# Nanobody side chains against a DUF86 protein

The target was a bacterial DUF86 domain-containing protein.

Target sequence: MRPEDTVRLRHLTEAATKAIGYSTDRTRADLDSDELLRLGLTKLVEIVGEAAKQVSPEVRTSYPEVPWTAAARMRDRLIHHYFDINLDLLWQTVTTDLPQLLAALPDIDDADPDLV

Starting nanobody, numbered sequentially like the target: QVQLQESGGGLVQAGGSLRLSCAASGRTSNTVLMGWFRQAPGKEREFVAAIVVRNGFTNYADSVKGRFTISRDNAKNTVYLQMNSLKPEDTAVYYCAALVVINPSDTEWYWGQGTQVTVSS

The predicted pose of the binder on its target:
């Protein structure tokens, strides 16, 4: 895998993991009442979508089980709705779609984070 | 079904270190994330750190970044949290958590019982 693709997968993974973590113990209604949560999750989903768009065709072809197109469209679906964020869609993305995406990601050999 | 057992909590002076462990058992093959959350008295449970099982990438809350390190022992299905430079603000019950994909449309968090970490000034 090329270094550029590893960086993109790292950015995707980090953003998805943060979004999932910040949504834990929260509810859909919190997206209406907590502006910081709403804006933060929206930004993290945009980062996931942008990283997915930038993964090379070679990686996409090598790992067809990953929903690259759906991940890449996450950002576009949020923006397209009148510059207001579709909060039902945002919630579904964070609580269902991002975990599924993480489960499908390629195994990366440089993923040894503990050098202690 | 995933069962999680934490250990390693205790009382420590500010500036000190602790290492938490979390052993996972049961149906662990569909686990996406393992990590740690914490809850101080009167506060909501907050994210601390997670490791993505598939690729080993880690994430940290800003408040612990640079002080805490999460790691996973692939052979033992065990996740560790090394906590250095501890502050009184780190005092909380620490929960191990695993996010599991149950089916294509459904995910669920599993939680340990929690372990108390108390940092004295």
């Amino acid at each position: 895998m090329r270094p550029e693709d590893t960086v993109r997968l790292r950015h995707l993974t980090e953003a998805a993991t943060k979004a999932i973590g910040y949504s834990t113990d929260r509810t859909r209604a919190d997206l209406d009442s907590d502006e910081l949560l709403r804006l933060g999750l929206t930004k993290l989903v945009e980062i996931v979508g942008e990283a997915a768009k930038q993964v090379s065709p070679e990686v996409r072809t090598s790992y067809p089980e990953v929903p690259w197109t759906a991940a890449a469209r996450m950002r576009d679906r949020l923006i397209h709705h009148y510059f207001d964020i579709n909060l039902d869609l945002l919630w579904q993305t964070v609580t269902t779609d991002l975990p599924q995406l993480l489960a499908a990601l390629p195994d990366i050999d440089d993923a040894d984070p503990d050098l202690v | 079904q995933v069962q999680l057992q934490e250990s390693g909590g205790g009382l420590v002076q500010a500036g000190g270190s602790l290492r938490l462990s979390c052993a996972a058992s049961g149906r662990t093959s569909n686990t996406v994330l393992m990590g740690w959350f914490r809850q101080a008295p009167g506060k909501e449970r907050e994210f601390v750190a997670a490791i993505v099982v598939r690729n080993g990438f880690t994430n940290y809350a800003d408040s612990v970044k640079g002080r805490f390190t999460i790691s996973r022992d692939n052979a033992k299905n065990t996740v560790y949290l090394q906590m250095n430079s501890l502050k009184p603000e780190d005092t909380a019950v620490y929960y191990c958590a695993a996010l599991v994909v149950i089916n294509p449309s459904d995910t669920e968090w599993y939680w340990g019982q929690g372990t108390q970490v108390t940092v004295s000034s």

All structures and binding effects described here were computed, and none was measured.

## The CDR3 edge and the CDR2 loop

The swap D106E in CDR3 was predicted to be harmless. Asp106 only grazed the target's Gln100, and the longer glutamate did no more. The starting design remained the reference, against which the next variant was compared.

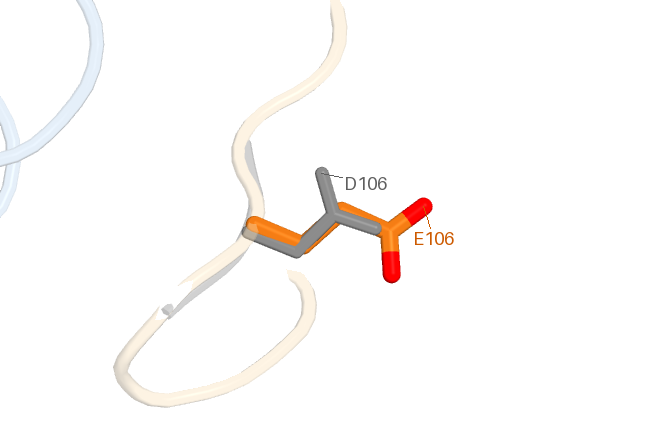
D106E, with the old side chain in gray and the new in orange; target residues, blue in these close-ups, are too distant to appear here. In every panel, a dashed line is a polar contact in that particular model; the text counts only contacts that most of the models share.

With R54Y in CDR2, the modelled interface deteriorated sharply. Arg54 had hydrogen-bonded to the backbone of the target's Leu105, in a loop. The tyrosine variant could not be placed reliably on the target, perhaps because a rigid ring cannot reach that backbone as a flexible, charged chain can.

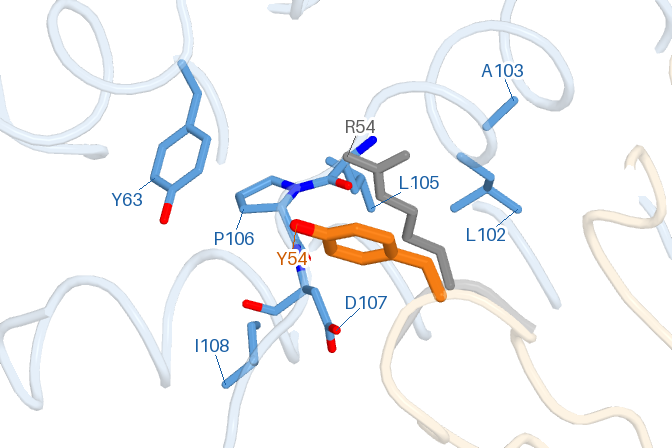
R54Y laid onto the earlier design's pose, near target residues Leu102, Ala103, Leu105 and Ile108.

A50P, also in CDR2, ranked better and became the reference. Proline, like alanine, only brushed the target's Thr17, but its neighbours shifted. Phe57 gained the target's Leu9, and Asn59 exchanged packing against Thr17 for a hydrogen bond. Asn55 lost its bond to the target's Thr13, and Leu33 left Leu102. Proline may have restrained the backbone usefully, though its own contact did not explain the gain.

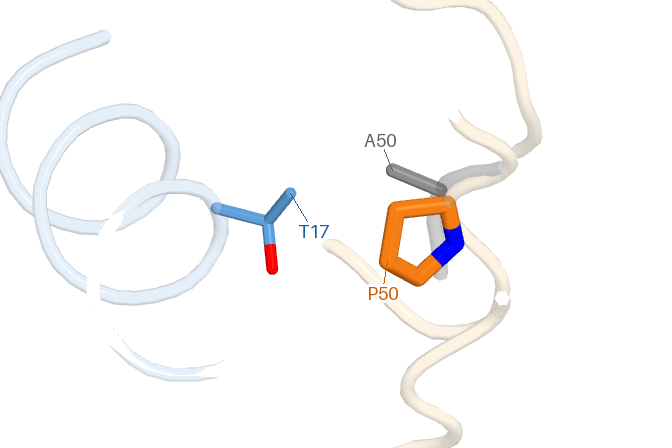
A50P beside the target's Thr17.

The CDR2 swap N55V was predicted to strengthen binding and was carried forward. Asn55 had rested against the target's Ile108, whereas valine met both Ile108 and Leu105, a nonpolar pair that probably suited it better than an amide. Among other shifts, Arg54 gained a backbone-to-backbone hydrogen bond with Ile108, and Leu33 returned to the target's Leu102.

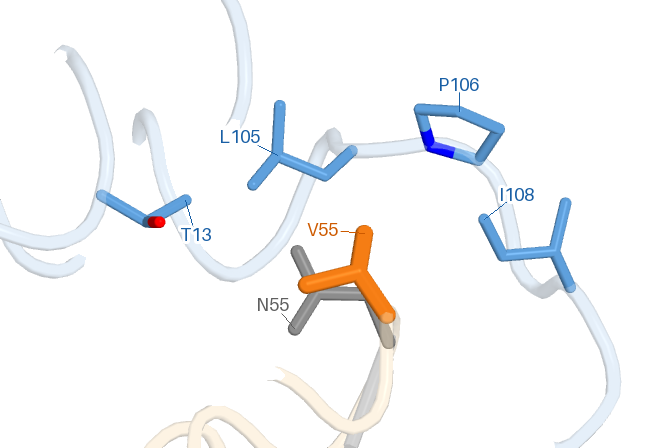
N55V among the target's Thr13, Leu105, Pro106 and Ile108.

## Residue 54 and the middle of CDR3

Combining R54L with S105R in CDR3 was predicted to be very harmful. No dependable pose emerged. Ser105 had only skimmed the target's Thr96 and Gln100, while Arg54 had been bonded to the target's loop. Leucine's side chain cannot form hydrogen bonds, making it the likelier cause, although neither swap was tested alone.

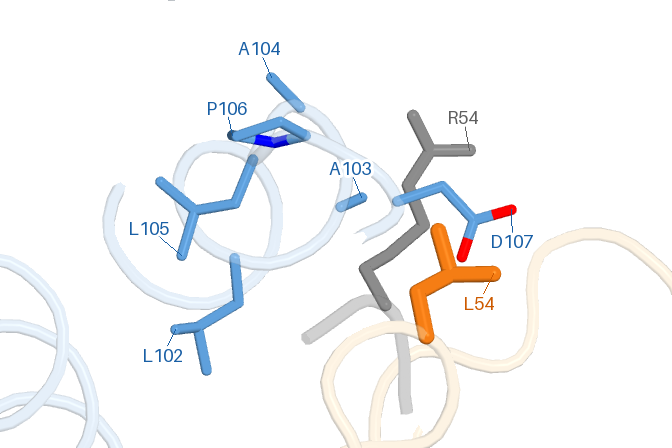
R54L beside the target's stretch from Leu102 to Asp107.

A variant carrying R54Y and the CDR3 swap P104L ranked far worse. Its position on the target was also uncertain. The backbone of Pro104 had hydrogen-bonded to the target's Gln100, but since R54Y alone had already upset an earlier design, the result revealed little about P104L.

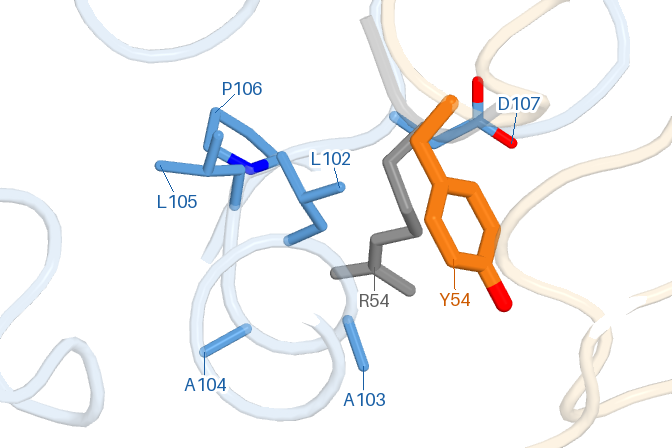
R54Y near the target's Leu102, Ala103, Leu105 and Pro106.

V101R in CDR3 left the modelled interaction about as strong, and the reference stood. Val101 had lain against the target's Pro99 and Gln100, whereas arginine merely grazed Ala103. The binder's Asn103 lost its bond to Gln100, but gains elsewhere, including a salt bridge from framework Glu44 to the target's Arg26, may have compensated.

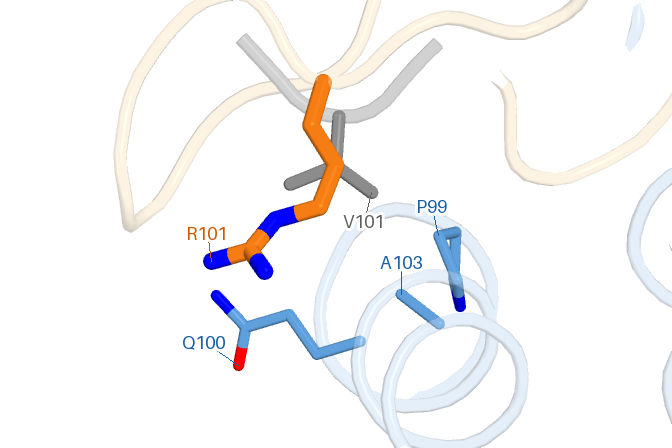
V101R beside the target's Pro99, Gln100 and Ala103.

## The helical face and its rim

The modelled interaction became much weaker with P50G and F57Y together in CDR2. Pro50 had by then settled against the target's Thr17, and glycine made no lasting contact. Tyr57 kept phenylalanine's contacts with the target's Leu9, Arg10 and Thr13 but lost Asp112. Glycine's flexibility and missing side chain offered a plausible explanation, though the added hydroxyl could also have contributed.

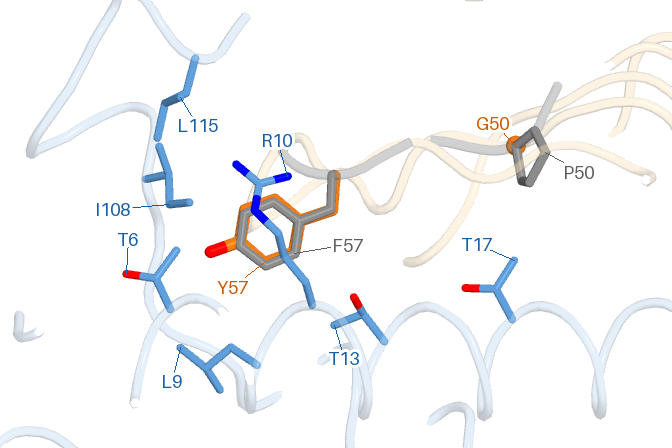
P50G and F57Y facing the target's Leu9, Arg10, Thr13 and Thr17.

S105D ranked level with the reference and was not retained. Both serine and aspartate sat at the fringe of the target's Thr96 and Gln100, where the new charge presumably remained exposed to water.

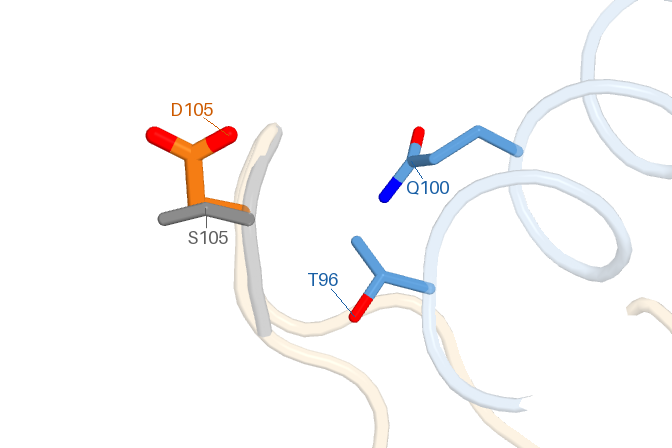
S105D near the target's Thr96 and Gln100.

The CDR3 pair L99I and T107I was predicted to weaken binding greatly. Leu99 had fitted against the target's Ile20 and Pro99, but isoleucine, which branches closer to the backbone, scarcely reached Ile20. At binder position 107, isoleucine kept the Pro99 contact and added Thr96, while losing threonine's hydrogen bond to the target's Thr95 backbone. Poorer nonpolar packing at position 99 may have been costly, but the swaps were not separated.

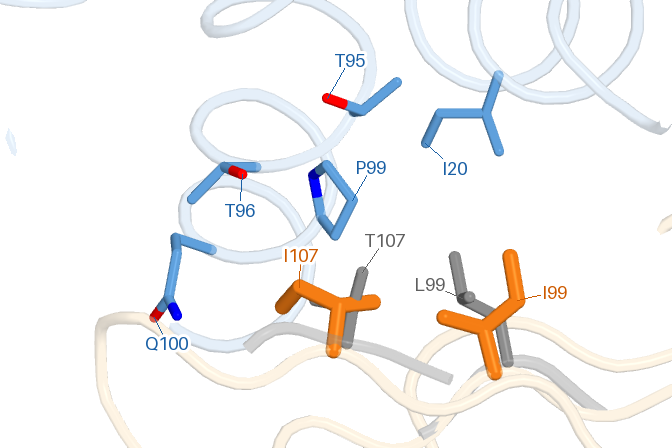
L99I and T107I with the target's Ile20, Thr95, Thr96, Pro99 and Gln100.

D106N was predicted to make no real difference. Asparagine lost even aspartate's faint contact with the target's Gln100, suggesting that the charge there mattered little.

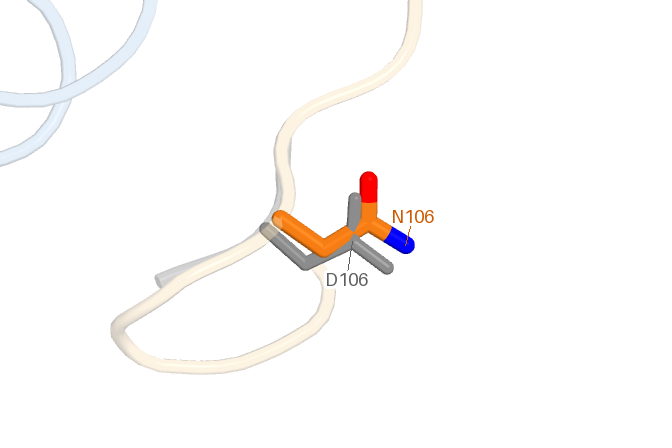
D106N, with no target residue close enough to be drawn.

With T58Y in CDR2 and S105H in CDR3, the modelled interface held steady, so the reference was kept. Thr58 had made no stable contact, while tyrosine reached the target's Asp114 with a hydrogen bond. Histidine stayed as peripheral as serine. Arg54 lost its backbone bond to the target's Ile108, a reminder that a new bond need not bring a net gain.

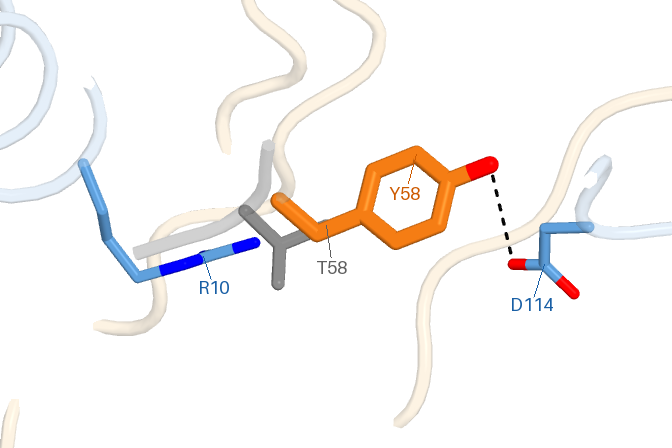
T58Y near the target's Arg10 and Asp114.

## Around the target's Pro99 and Leu105

The modelled interface improved with R54K and T107P, and this variant became the reference. Lysine preserved arginine's hydrogen bonds to the target's Leu105 and Ile108 and also reached the backbone of Ala103. Its ammonium group probably suited the carbonyls where that helix ends. Pro107 rested against the target's Thr96 and Pro99, giving up the Thr95 bond, while the binder's Asn103 and Pro104 lost their bonds to Gln100. Neither swap could be credited alone, and isoleucine at 107 had made the same contacts in a much poorer variant.

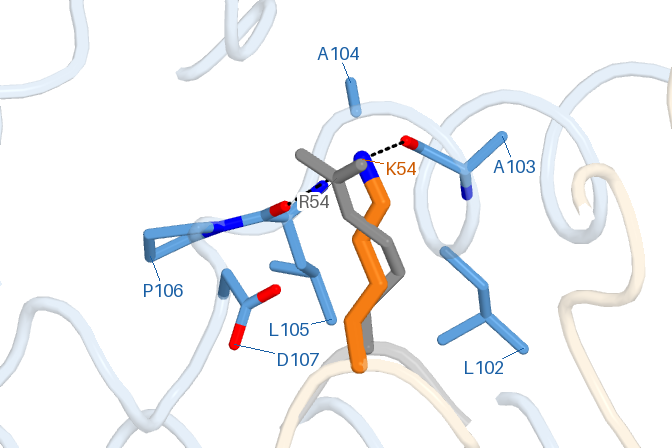
R54K beside the target's Ala103, Ala104, Leu105 and Pro106.

V32M in CDR1 together with W109V in CDR3 ranked far worse. The variant found no convincing pose. Val32 had nestled against the target's Leu102 and Ala103, and Trp109 had covered Ile20 and Thr24. Methionine may have crowded the first site, valine may have underfilled the second, or both.

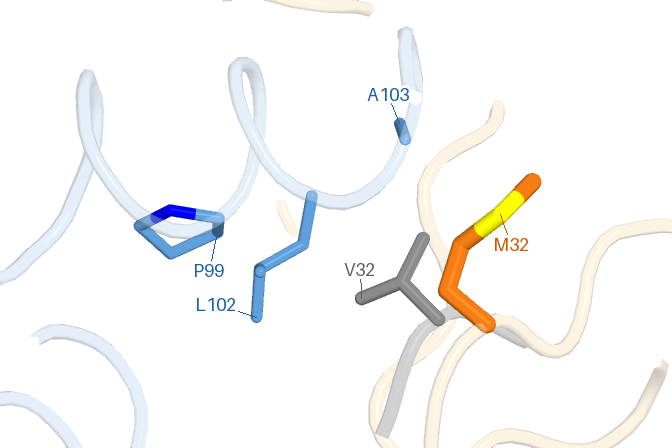
V32M laid onto the earlier design's pose, beside the target's Pro99, Leu102 and Ala103.

Pairing V55T with W109H was predicted to weaken binding substantially. Threonine kept valine's contacts with the target's Leu105 and Ile108, but histidine made only glancing contact with Ile20 and Thr24. Losing tryptophan's broad ring seemed the likelier cause, in keeping with the previous variant, although a hydroxyl among nonpolar side chains could also have carried a cost.

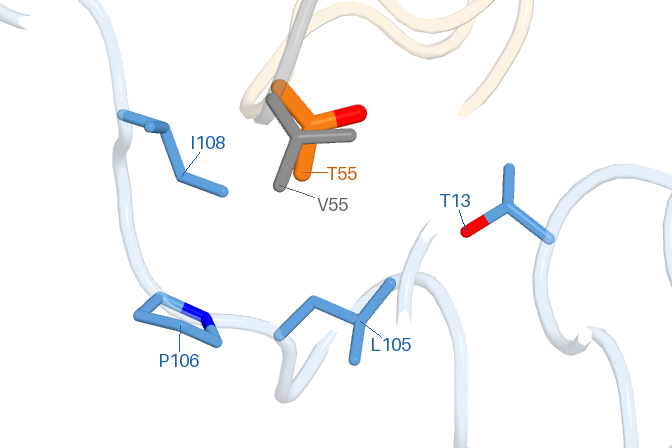
V55T among the target's Thr13, Leu105, Pro106 and Ile108.

V101P was predicted to be harmful and was dropped. Valine had touched the target's Pro99, Gln100 and Ala103, and proline held none of them. Lys54 also lost its bonds to Ala103 and Leu105, and Leu99 left the target's Ile20. Because arginine had been tolerated here despite little contact, proline's backbone constraint was a more plausible cause than lost packing alone.

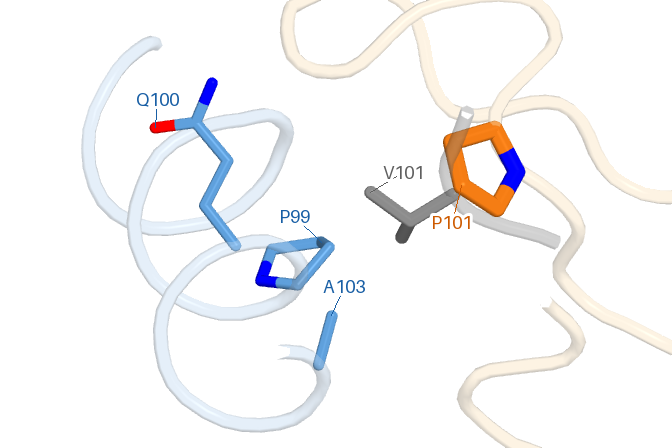
V101P beside the target's Pro99, Gln100 and Ala103.

## What the target wants

The best design carried A50P, R54K, N55V and T107P. It ranked far better than the start, and its interface was predicted with confidence.

Final sequence: QVQLQESGGGLVQAGGSLRLSCAASGRTSNTVLMGWFRQAPGKEREFVAPIVVKVGFTNYADSVKGRFTISRDNAKNTVYLQMNSLKPEDTAVYYCAALVVINPSDPEWYWGQGTQVTVSS

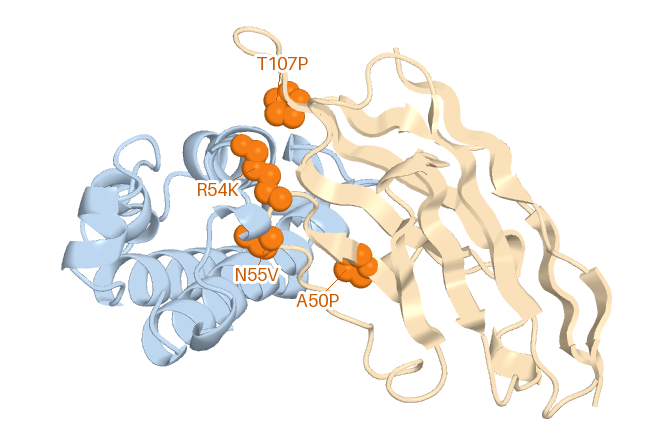
The final complex, with the target in pale blue, the binder in pale orange and the side chains changed from the start as orange spheres.

The predictions favored a long, flexible, positively charged donor at binder position 54, facing the target's backbone around Ala103 and Leu105. Beside it, they preferred valine at 55 against the target's Leu105 and Ile108, and proline at 50 over Thr17. Proline at 107 was favored in combination with Lys54.

The strongest models also retained a nonpolar surface across the target's helices: Val32 against Leu102 and Ala103, Phe57 against Leu9, Arg10 and Thr13, Leu99 against Ile20 and Pro99, and Trp109 against Ile20 and Thr24. Evidence for keeping these came only from paired swaps. Framework Glu44 and Arg45 added salt bridges to the target's Arg26 and Asp25, but were never varied.

The predictions argued against tyrosine at binder position 54 and proline at 101 and, less directly, against leucine at 54, glycine at 50, isoleucine at 99 and smaller side chains at 109. At the rim, binder positions 58, 105 and 106 accepted several polar replacements without predicted benefit.